# Design review: a nanobody against a DUF2249 protein from Halorhabdus

The surface covered by the binder was a mostly helical patch on a DUF2249 domain-containing protein from Halorhabdus, whose sequence here may be a single domain. The patch mixed prolines and other nonpolar side chains with histidines and charged groups. The binder was a 124-residue nanobody with three binding loops, CDR1, CDR2 and CDR3. All structures and outcomes below were computed, and none was tested by experiment.

Target sequence: MPTTTLDLRDVPPPERHPKIHDAFENLESGEALQIVNDHEPKPLFYEFQAEVESFDADRYEVERRGDGEFLATLPKK

Starting binder: QVQLVESGGGLVQAGGSLRLSCAASERNLSRYDIGWFRQAPGKEREFVAAISWRFGLTDYADSVKGRFTISRDNNKNTISLQMNSLKPEDTAVYYCAAVYFLANIRRESDYIHWGQGTQVTVSS

Predicted complex (target, then binder):
């Protein structure tokens, strides 16, 4: 599955929300956005589940790769 | 600009309870999470609890889990911190603060709007 990675740890907080939505909108069907973050982004999952119809919530994954590093995968239908 | 005003602080005996409130001037807080921090004399300010404004997701410092409950009142644009089973160690100035949605809710330096604080004193 083709995956685009966005590392939020270097992005100022006000810029994160629009960058995530722009990156997801630019995906093609069957691709995924992977977000690298310093915490589990639970509010993001709920926002996408509620507002982004092309988000494949059933295949959402979060992996903790160590202290302060989380990978969240947001697949596009 | 978001303005935050805390209330509900005071003096209480150990084992008692207090309820703090944080009133926000901004009507639309959907892009923010709200947290409570506290600073005891001679100590660094520390995370207490936070709530996602839009989804009501909560997080607590280990030292307060089971004793404190953060909640929101959608009708009054306020966040409350119910503090039960208070201990002398909970004595501090309590600050309400706002952070952008998707920032790290436990990290003090991510918070961009701060209240002036309310004193909580727990006597033995």
């Amino acid at each position: 599955m083709p995956t685009t990675t966005l590392d939020l740890r270097d992005v100022p907080p006000p810029e994160r929300h629009p960058k995530i939505h722009d990156a997801f909108e630019n995906l093609e069907s069957g691709e995924a956005l992977q977000i690298v973050n310093d915490h589990e982004p639970k509010p993001l999952f709920y926002e996408f589940q509620a507002e982004v119809e092309s988000f494949d919530a059933d295949r959402y994954e979060v992996e903790r790769r160590g202290d302060g590093e989380f990978l969240a995968t947001l697949p596009k239908k | 600009q978001v303005q935050l005003v805390e209330s509900g602080g005071g003096l209480v005996q150990a084992g008692g309870s207090l309820r703090l409130s944080c009133a926000a001037s901004e009507r639309n807080l959907s892009r923010y999470d709200i947290g409570w921090f506290r600073q005891a004399p001679g100590k660094e300010r520390e995370f207490v609890a936070a709530i996602s404004w839009r989804f009501g997701l909560t997080d607590y410092a280990d030292s307060v889990k089971g004793r404190f409950t953060i909640s929101r009142d959608n009708n009054k644009n306020t966040i409350s911190l119910q503090m039960n089973s208070l201990k002398p160690e909970d004595t501090a100035v309590y600050y309400c603060a706002a952070v952008y949605f998707l920032a790290n809710i436990r990290r003090e330096s991510d918070y961009i709007h701060w209240g002036q604080g309310t004193q909580v004193t727990v006597s033995s």

Numbering ran sequentially along each chain and followed no antibody scheme. On the target, helices supplied P13, P14, R16, H17, I20, K42, P43, L44, Y46, E47, A50 and E51, while D38 and H39 lay in a loop. Each candidate was made from the running best and compared with it. The starting binder filled that role first, although it could not be placed on the target with confidence.

## 1. L102N

The first candidate swapped a CDR3 leucine for the similarly sized but polar asparagine. Without a reliable starting pose, the leucine had no known partners. Versus the running best, the L102N variant was predicted to be the weaker binder. Its placement was also uncertain, so no contact could explain the result, and the edit was dropped.

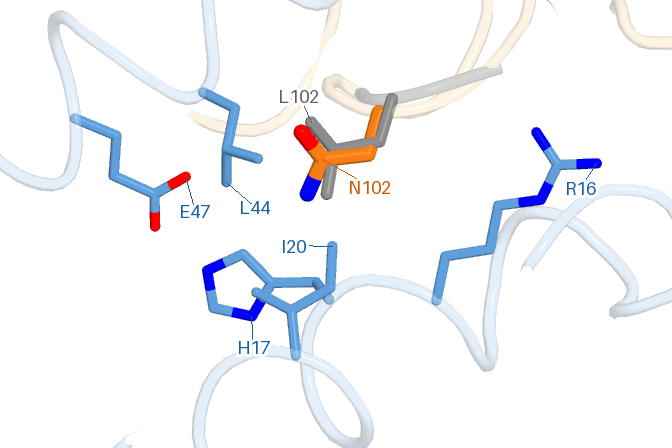
L102N is shown near target R16, H17, I20, L44 and E47, with the old side chain gray, the new one orange and the target's residues blue. The close-ups each come from a single predicted structure, whose polar contacts are dashed; a bond that most other predictions lack is treated as absent in the text.

## 2. F55R

In CDR2, an aromatic phenylalanine, whose contacts were likewise unknown, became a flexible, positively charged arginine. F55R was expected to render the binder less potent than the running best. The pose remained unsettled. Losing a flat, nonpolar surface may have mattered, but the structures could not show it. The starting binder stayed in place.

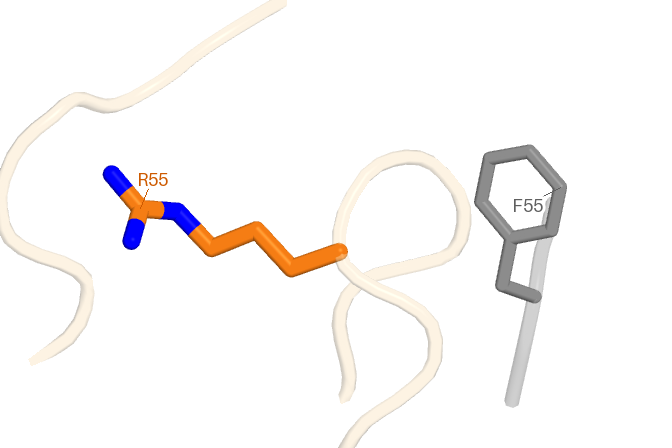
F55R is shown with the old binder laid onto the new pose, where no target residue is close enough to be drawn.

## 3. Y100H

This edit replaced a CDR3 tyrosine, which had no dependable contacts, with the smaller ring of histidine. The short version for Y100H was a prediction of better binding. A credible pose emerged, in which binder H100 rested against target P13 and P14. Aromatic rings often pack well on proline, and the more compact one may have let the loop settle there. This candidate became the running best.

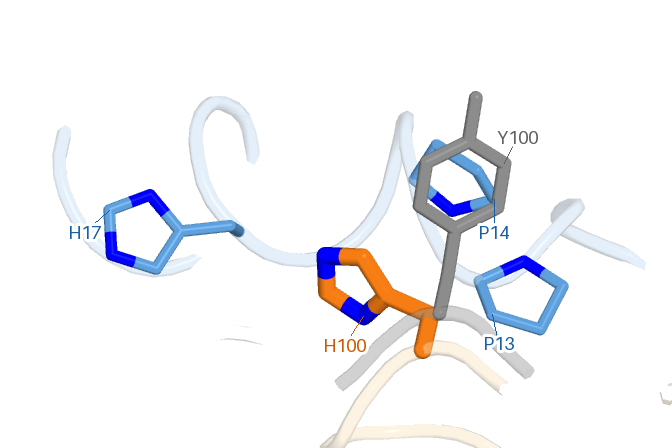
Y100H is shown beside target P13, P14 and H17.

## 4. F101Y

The neighbouring CDR3 residue, F101, lay against target H17, P43 and E47, and the edit added a hydroxyl to its ring. Predicted binding after F101Y was stronger. The tyrosine still leaned on target E47 and now formed hydrogen bonds to both H17 and E47, though the contact with P43 was gone. The hydroxyl probably satisfied polar groups that phenylalanine could only cover. F101Y was carried forward alongside Y100H.

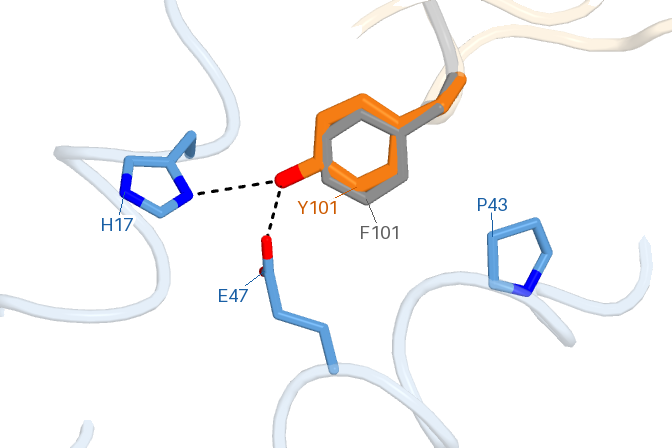
F101Y is shown with target H17, P43 and E47.

## 5. H100Y

With Y101 installed, this candidate restored the original tyrosine at CDR3 position 100, where histidine had been touching target P13 and P14. Compared with the running best, the H100Y variant was probably the weaker binder, by prediction. Tyrosine met the same two prolines, and the backbone of binder L102 even gained a hydrogen bond to target H39, so the contacts did not explain the loss. Histidine had now been preferred in both backgrounds, and it stayed.

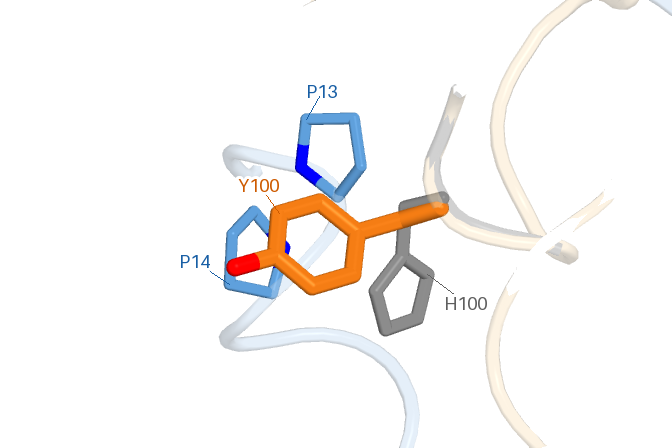
H100Y is shown against target P13 and P14.

## 6. L57T

Binder L57, in CDR2, nestled against target K42, P43 and Y46. The edit substituted threonine, which is shorter and carries a hydroxyl. The prediction was that L57T would leave the binder far less potent than the running best. The complex no longer had a trustworthy pose. Threonine presumably offered too little reach and too little nonpolar surface for this patch, and leucine was retained.

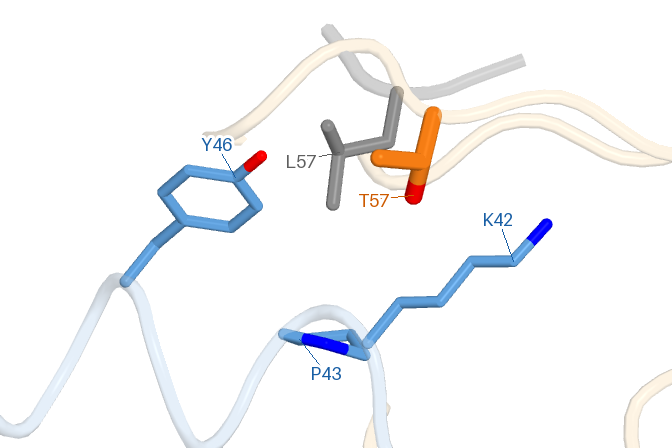
L57T is shown near target K42, P43 and Y46.

## 7. L57F, N104K and R107G

Three edits came together, one in CDR2 and two in CDR3. Beforehand, binder L57 touched target K42, P43 and Y46, binder N104 lay against target H39, and binder R107 formed a salt bridge with target D38. In short, the trio was predicted to bind far worse. No reliable placement survived. The candidate had added bulk at one contact, introduced charge at another and removed a charge pair, so it could not single out a cause. All three edits were set aside.

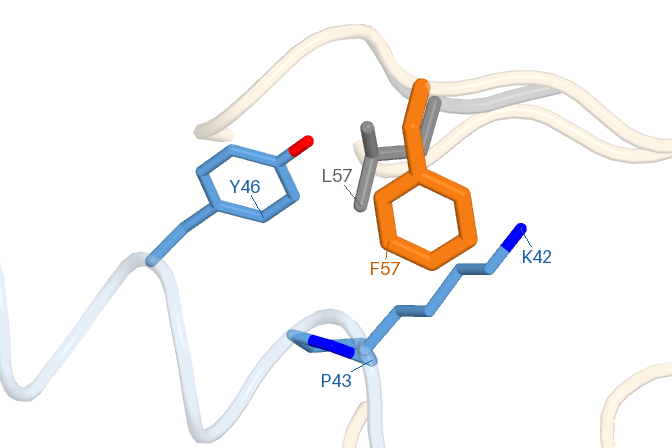
L57F, one of the three edits, is shown near target K42, P43 and Y46.

## 8. R107K

This CDR3 edit exchanged the arginine that paired with target D38 for lysine, keeping the positive charge. Modelled binding after R107K was about the same. Lysine preserved the salt bridge, while binder D110 now sat close to the similarly charged target D38. A positive charge on a long side chain appeared sufficient, with no evident need for arginine's broader head group. The running best was unchanged.

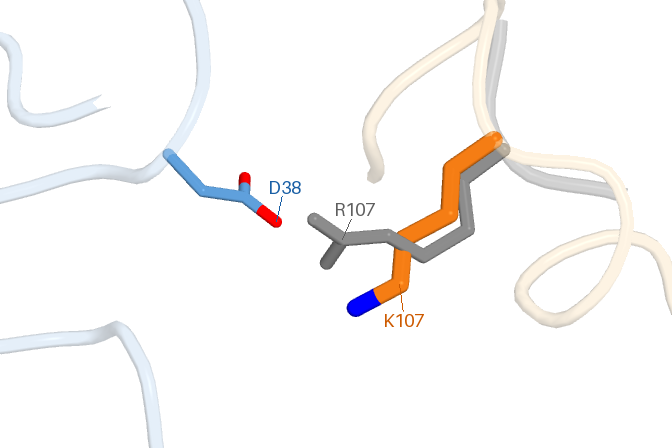
R107K is shown with target D38.

## 9. R107G

Here the side chain of binder R107, the partner of target D38, was removed with no accompanying edit. Against the running best, the R107G variant was expected to be the weaker binder. Glycine made no lasting contact with the target. Given that lysine had been tolerated, the lost salt bridge was the likeliest reason, although glycine may also have loosened CDR3. The edit was discarded.

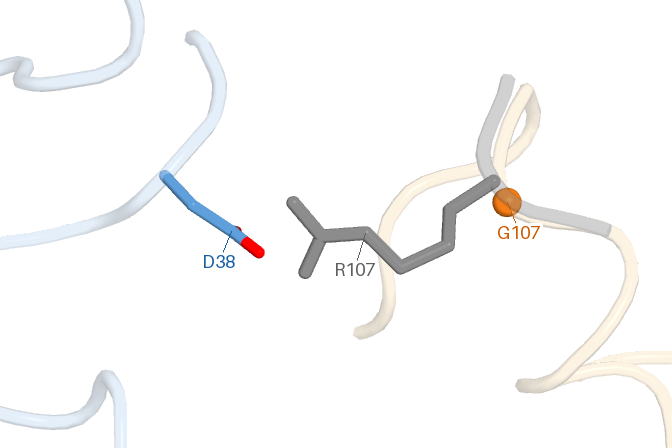
R107G is shown near target D38.

## 10. L102H

In the running best, L102 of CDR3 packed against target R16, H17 and L44, and its backbone formed a hydrogen bond to R16. The edit put histidine in its place. L102H was predicted to make the binder far less potent than the running best. The variant could not be positioned with any certainty. A rigid, polar ring probably suited this spot less well than leucine's branched hydrocarbon, an inference consistent with the earlier asparagine result. Leucine stayed.

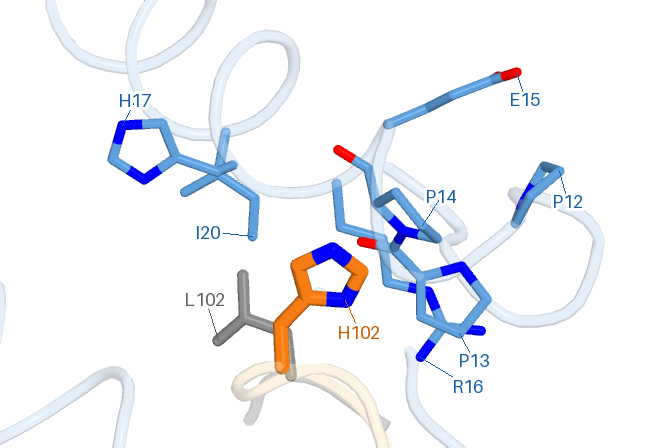
L102H, laid onto the earlier design's pose, is shown among target residues including P13, P14, R16, H17 and I20.

## 11. L57F

This candidate tested phenylalanine alone at CDR2 position 57, where leucine met target K42, P43 and Y46. The short version for L57F was likely worse binding, as computed. The ring touched the same three residues, so the contacts gave no clear reason. Since the smaller threonine had also lost, the site seemed to prefer leucine's size and shape. The edit was not kept. Neither L57F nor R107G alone had been as damaging as the triple edit that contained them.

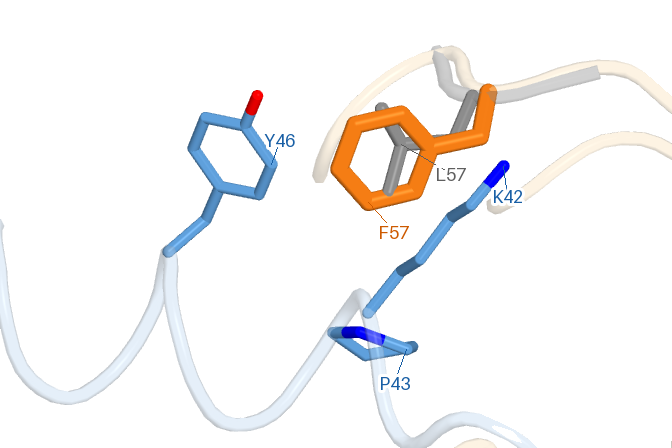
L57F is shown with target K42, P43 and Y46.

## 12. R31H, Y101W and I105P

This candidate combined one CDR1 edit with two in CDR3. Binder R31 had rested on target H17, binder Y101 had formed hydrogen bonds to target H17 and E47, and binder I105 had no consistent partner. Predicted binding after the three edits was weaker. Binder H31 did not hold a contact, and P105 only grazed target H39. Binder W101 lay against target H17, P43 and E47, as phenylalanine once had, without tyrosine's hydrogen bonds. Losing those bonds was a plausible cause, but no edit was isolated. The running best stood.

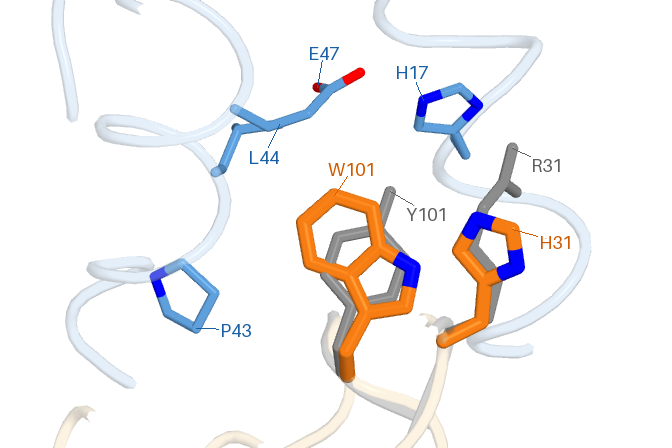
Y101W and R31H are shown with target H17, P43, L44 and E47.

## 13. L102K

The CDR3 leucine that sat against target R16, H17 and L44, with its backbone bonded to R16, was changed to lysine. Versus the running best, the L102K variant was predicted to be much the weaker binder. It had no dependable pose. A positive charge beside target R16 could have been unfavorable, but asparagine and histidine had lost here too. The simplest reading of all three was that the position needed a nonpolar side chain, and L102 remained.

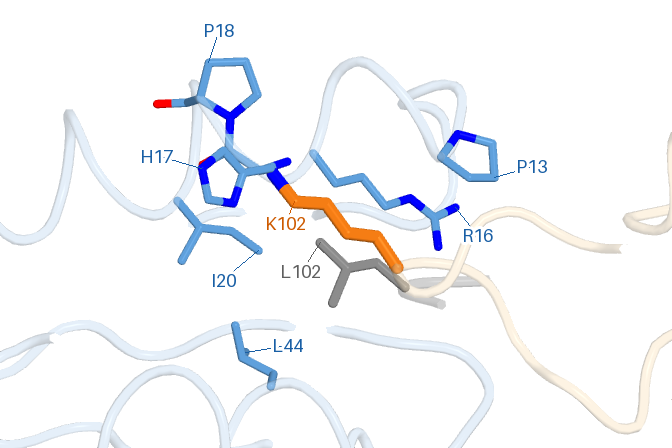
L102K, laid onto the earlier design's pose, is shown near target P13, R16, H17, P18, I20 and L44.

## 14. F55L

Binder F55, in CDR2, lay across target P43, Y46 and E47. Leucine kept the position nonpolar while removing the ring. F55L was expected to leave the binder far less potent than the running best. Confidence in the pose was lost. With arginine also disfavored earlier, the site probably depended on a broad aromatic face, for which hydrophobicity alone was no substitute. Phenylalanine was kept.

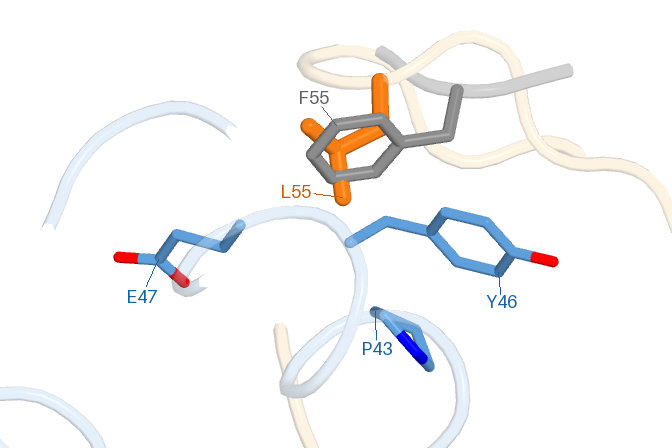
F55L is shown near target P43, Y46 and E47.

## 15. S52N

Binder S52, also in CDR2, had no persistent contact with the target, and the edit lengthened it to asparagine. In brief, S52N was predicted to bind better. The new side chain reached target P43, apparently filling a gap that serine was too short to span. It formed no hydrogen bond to the target, which pointed to packing as the benefit. S52N joined Y100H and F101Y in the running best.

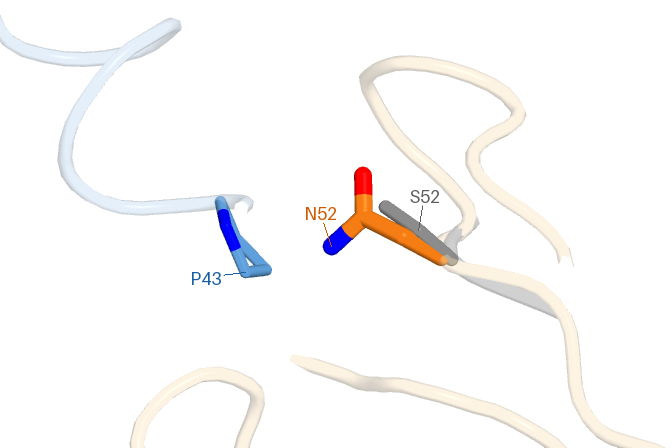
S52N is shown beside target P43.

## 16. I105P, R107K and D110E

All three edits fell in CDR3. Binder R107 had been paired with target D38, whereas binder I105 and D110 made no regular contact. Computed binding after these edits was stronger. Binder P105 just brushed target H39, K107 kept the salt bridge, and E110 lay near target D38, an ordinarily unfavorable meeting of negative charges. These contacts did not account for the gain. Proline may have stiffened the loop helpfully, but R107K alone had been about neutral and the other two edits were never tested singly. The three were carried forward together.

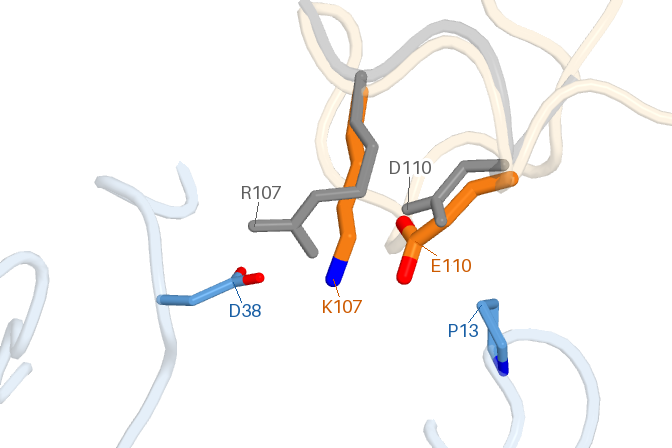
R107K and D110E are shown with target P13 and D38.

## The resulting design

Candidate 16 was the best overall, carrying S52N, Y100H, F101Y, I105P, R107K and D110E. It was predicted to bind far better than the starting nanobody, and its interface was modelled with confidence.

Final binder: QVQLVESGGGLVQAGGSLRLSCAASERNLSRYDIGWFRQAPGKEREFVAAINWRFGLTDYADSVKGRFTISRDNNKNTISLQMNSLKPEDTAVYYCAAVHYLANPRKESEYIHWGQGTQVTVSS

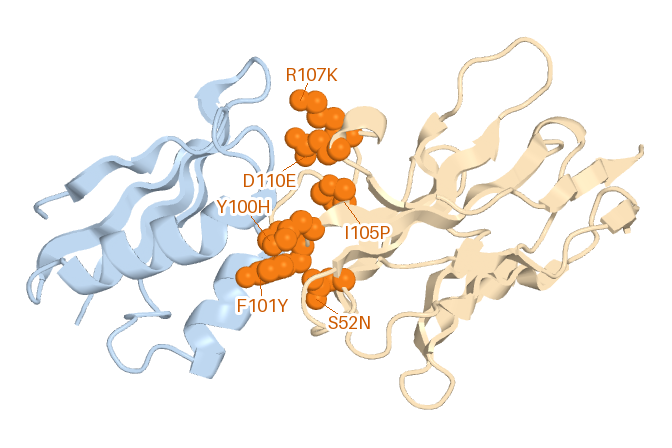
The whole final complex is shown with the target pale blue, the binder pale orange and the side chains that differ from the start as orange spheres.

## What this target wanted from a binder

The predictions favored an interface carried by CDR3 and CDR2. In CDR3, they preferred histidine at 100 against target P13 and P14, tyrosine at 101 for hydrogen bonds to target H17 and E47, and leucine at 102 against target R16, H17 and L44. Position 107 needed a positive charge for target D38, and either arginine or lysine served.

In CDR2, they favored asparagine at 52 to reach target P43, aromatic phenylalanine at 55 on target Y46 and E47, and a medium-sized nonpolar leucine at 57 on target K42, P43 and Y46.

Other contacts in the final model were never tested in isolation. Binder R31 touched target H17, binder R54 formed a salt bridge with target E51, binder A103 met target P13 and bonded through its backbone to H39, and binder N104 rested on target D38 and H39. Binder P105 and E110 were supported only as part of a combination.

The predictions argued against polar or charged side chains at binder position 102, losing the ring at 55, trading leucine at 57 for threonine or phenylalanine, returning to tyrosine at 100, and stripping the positive charge from 107.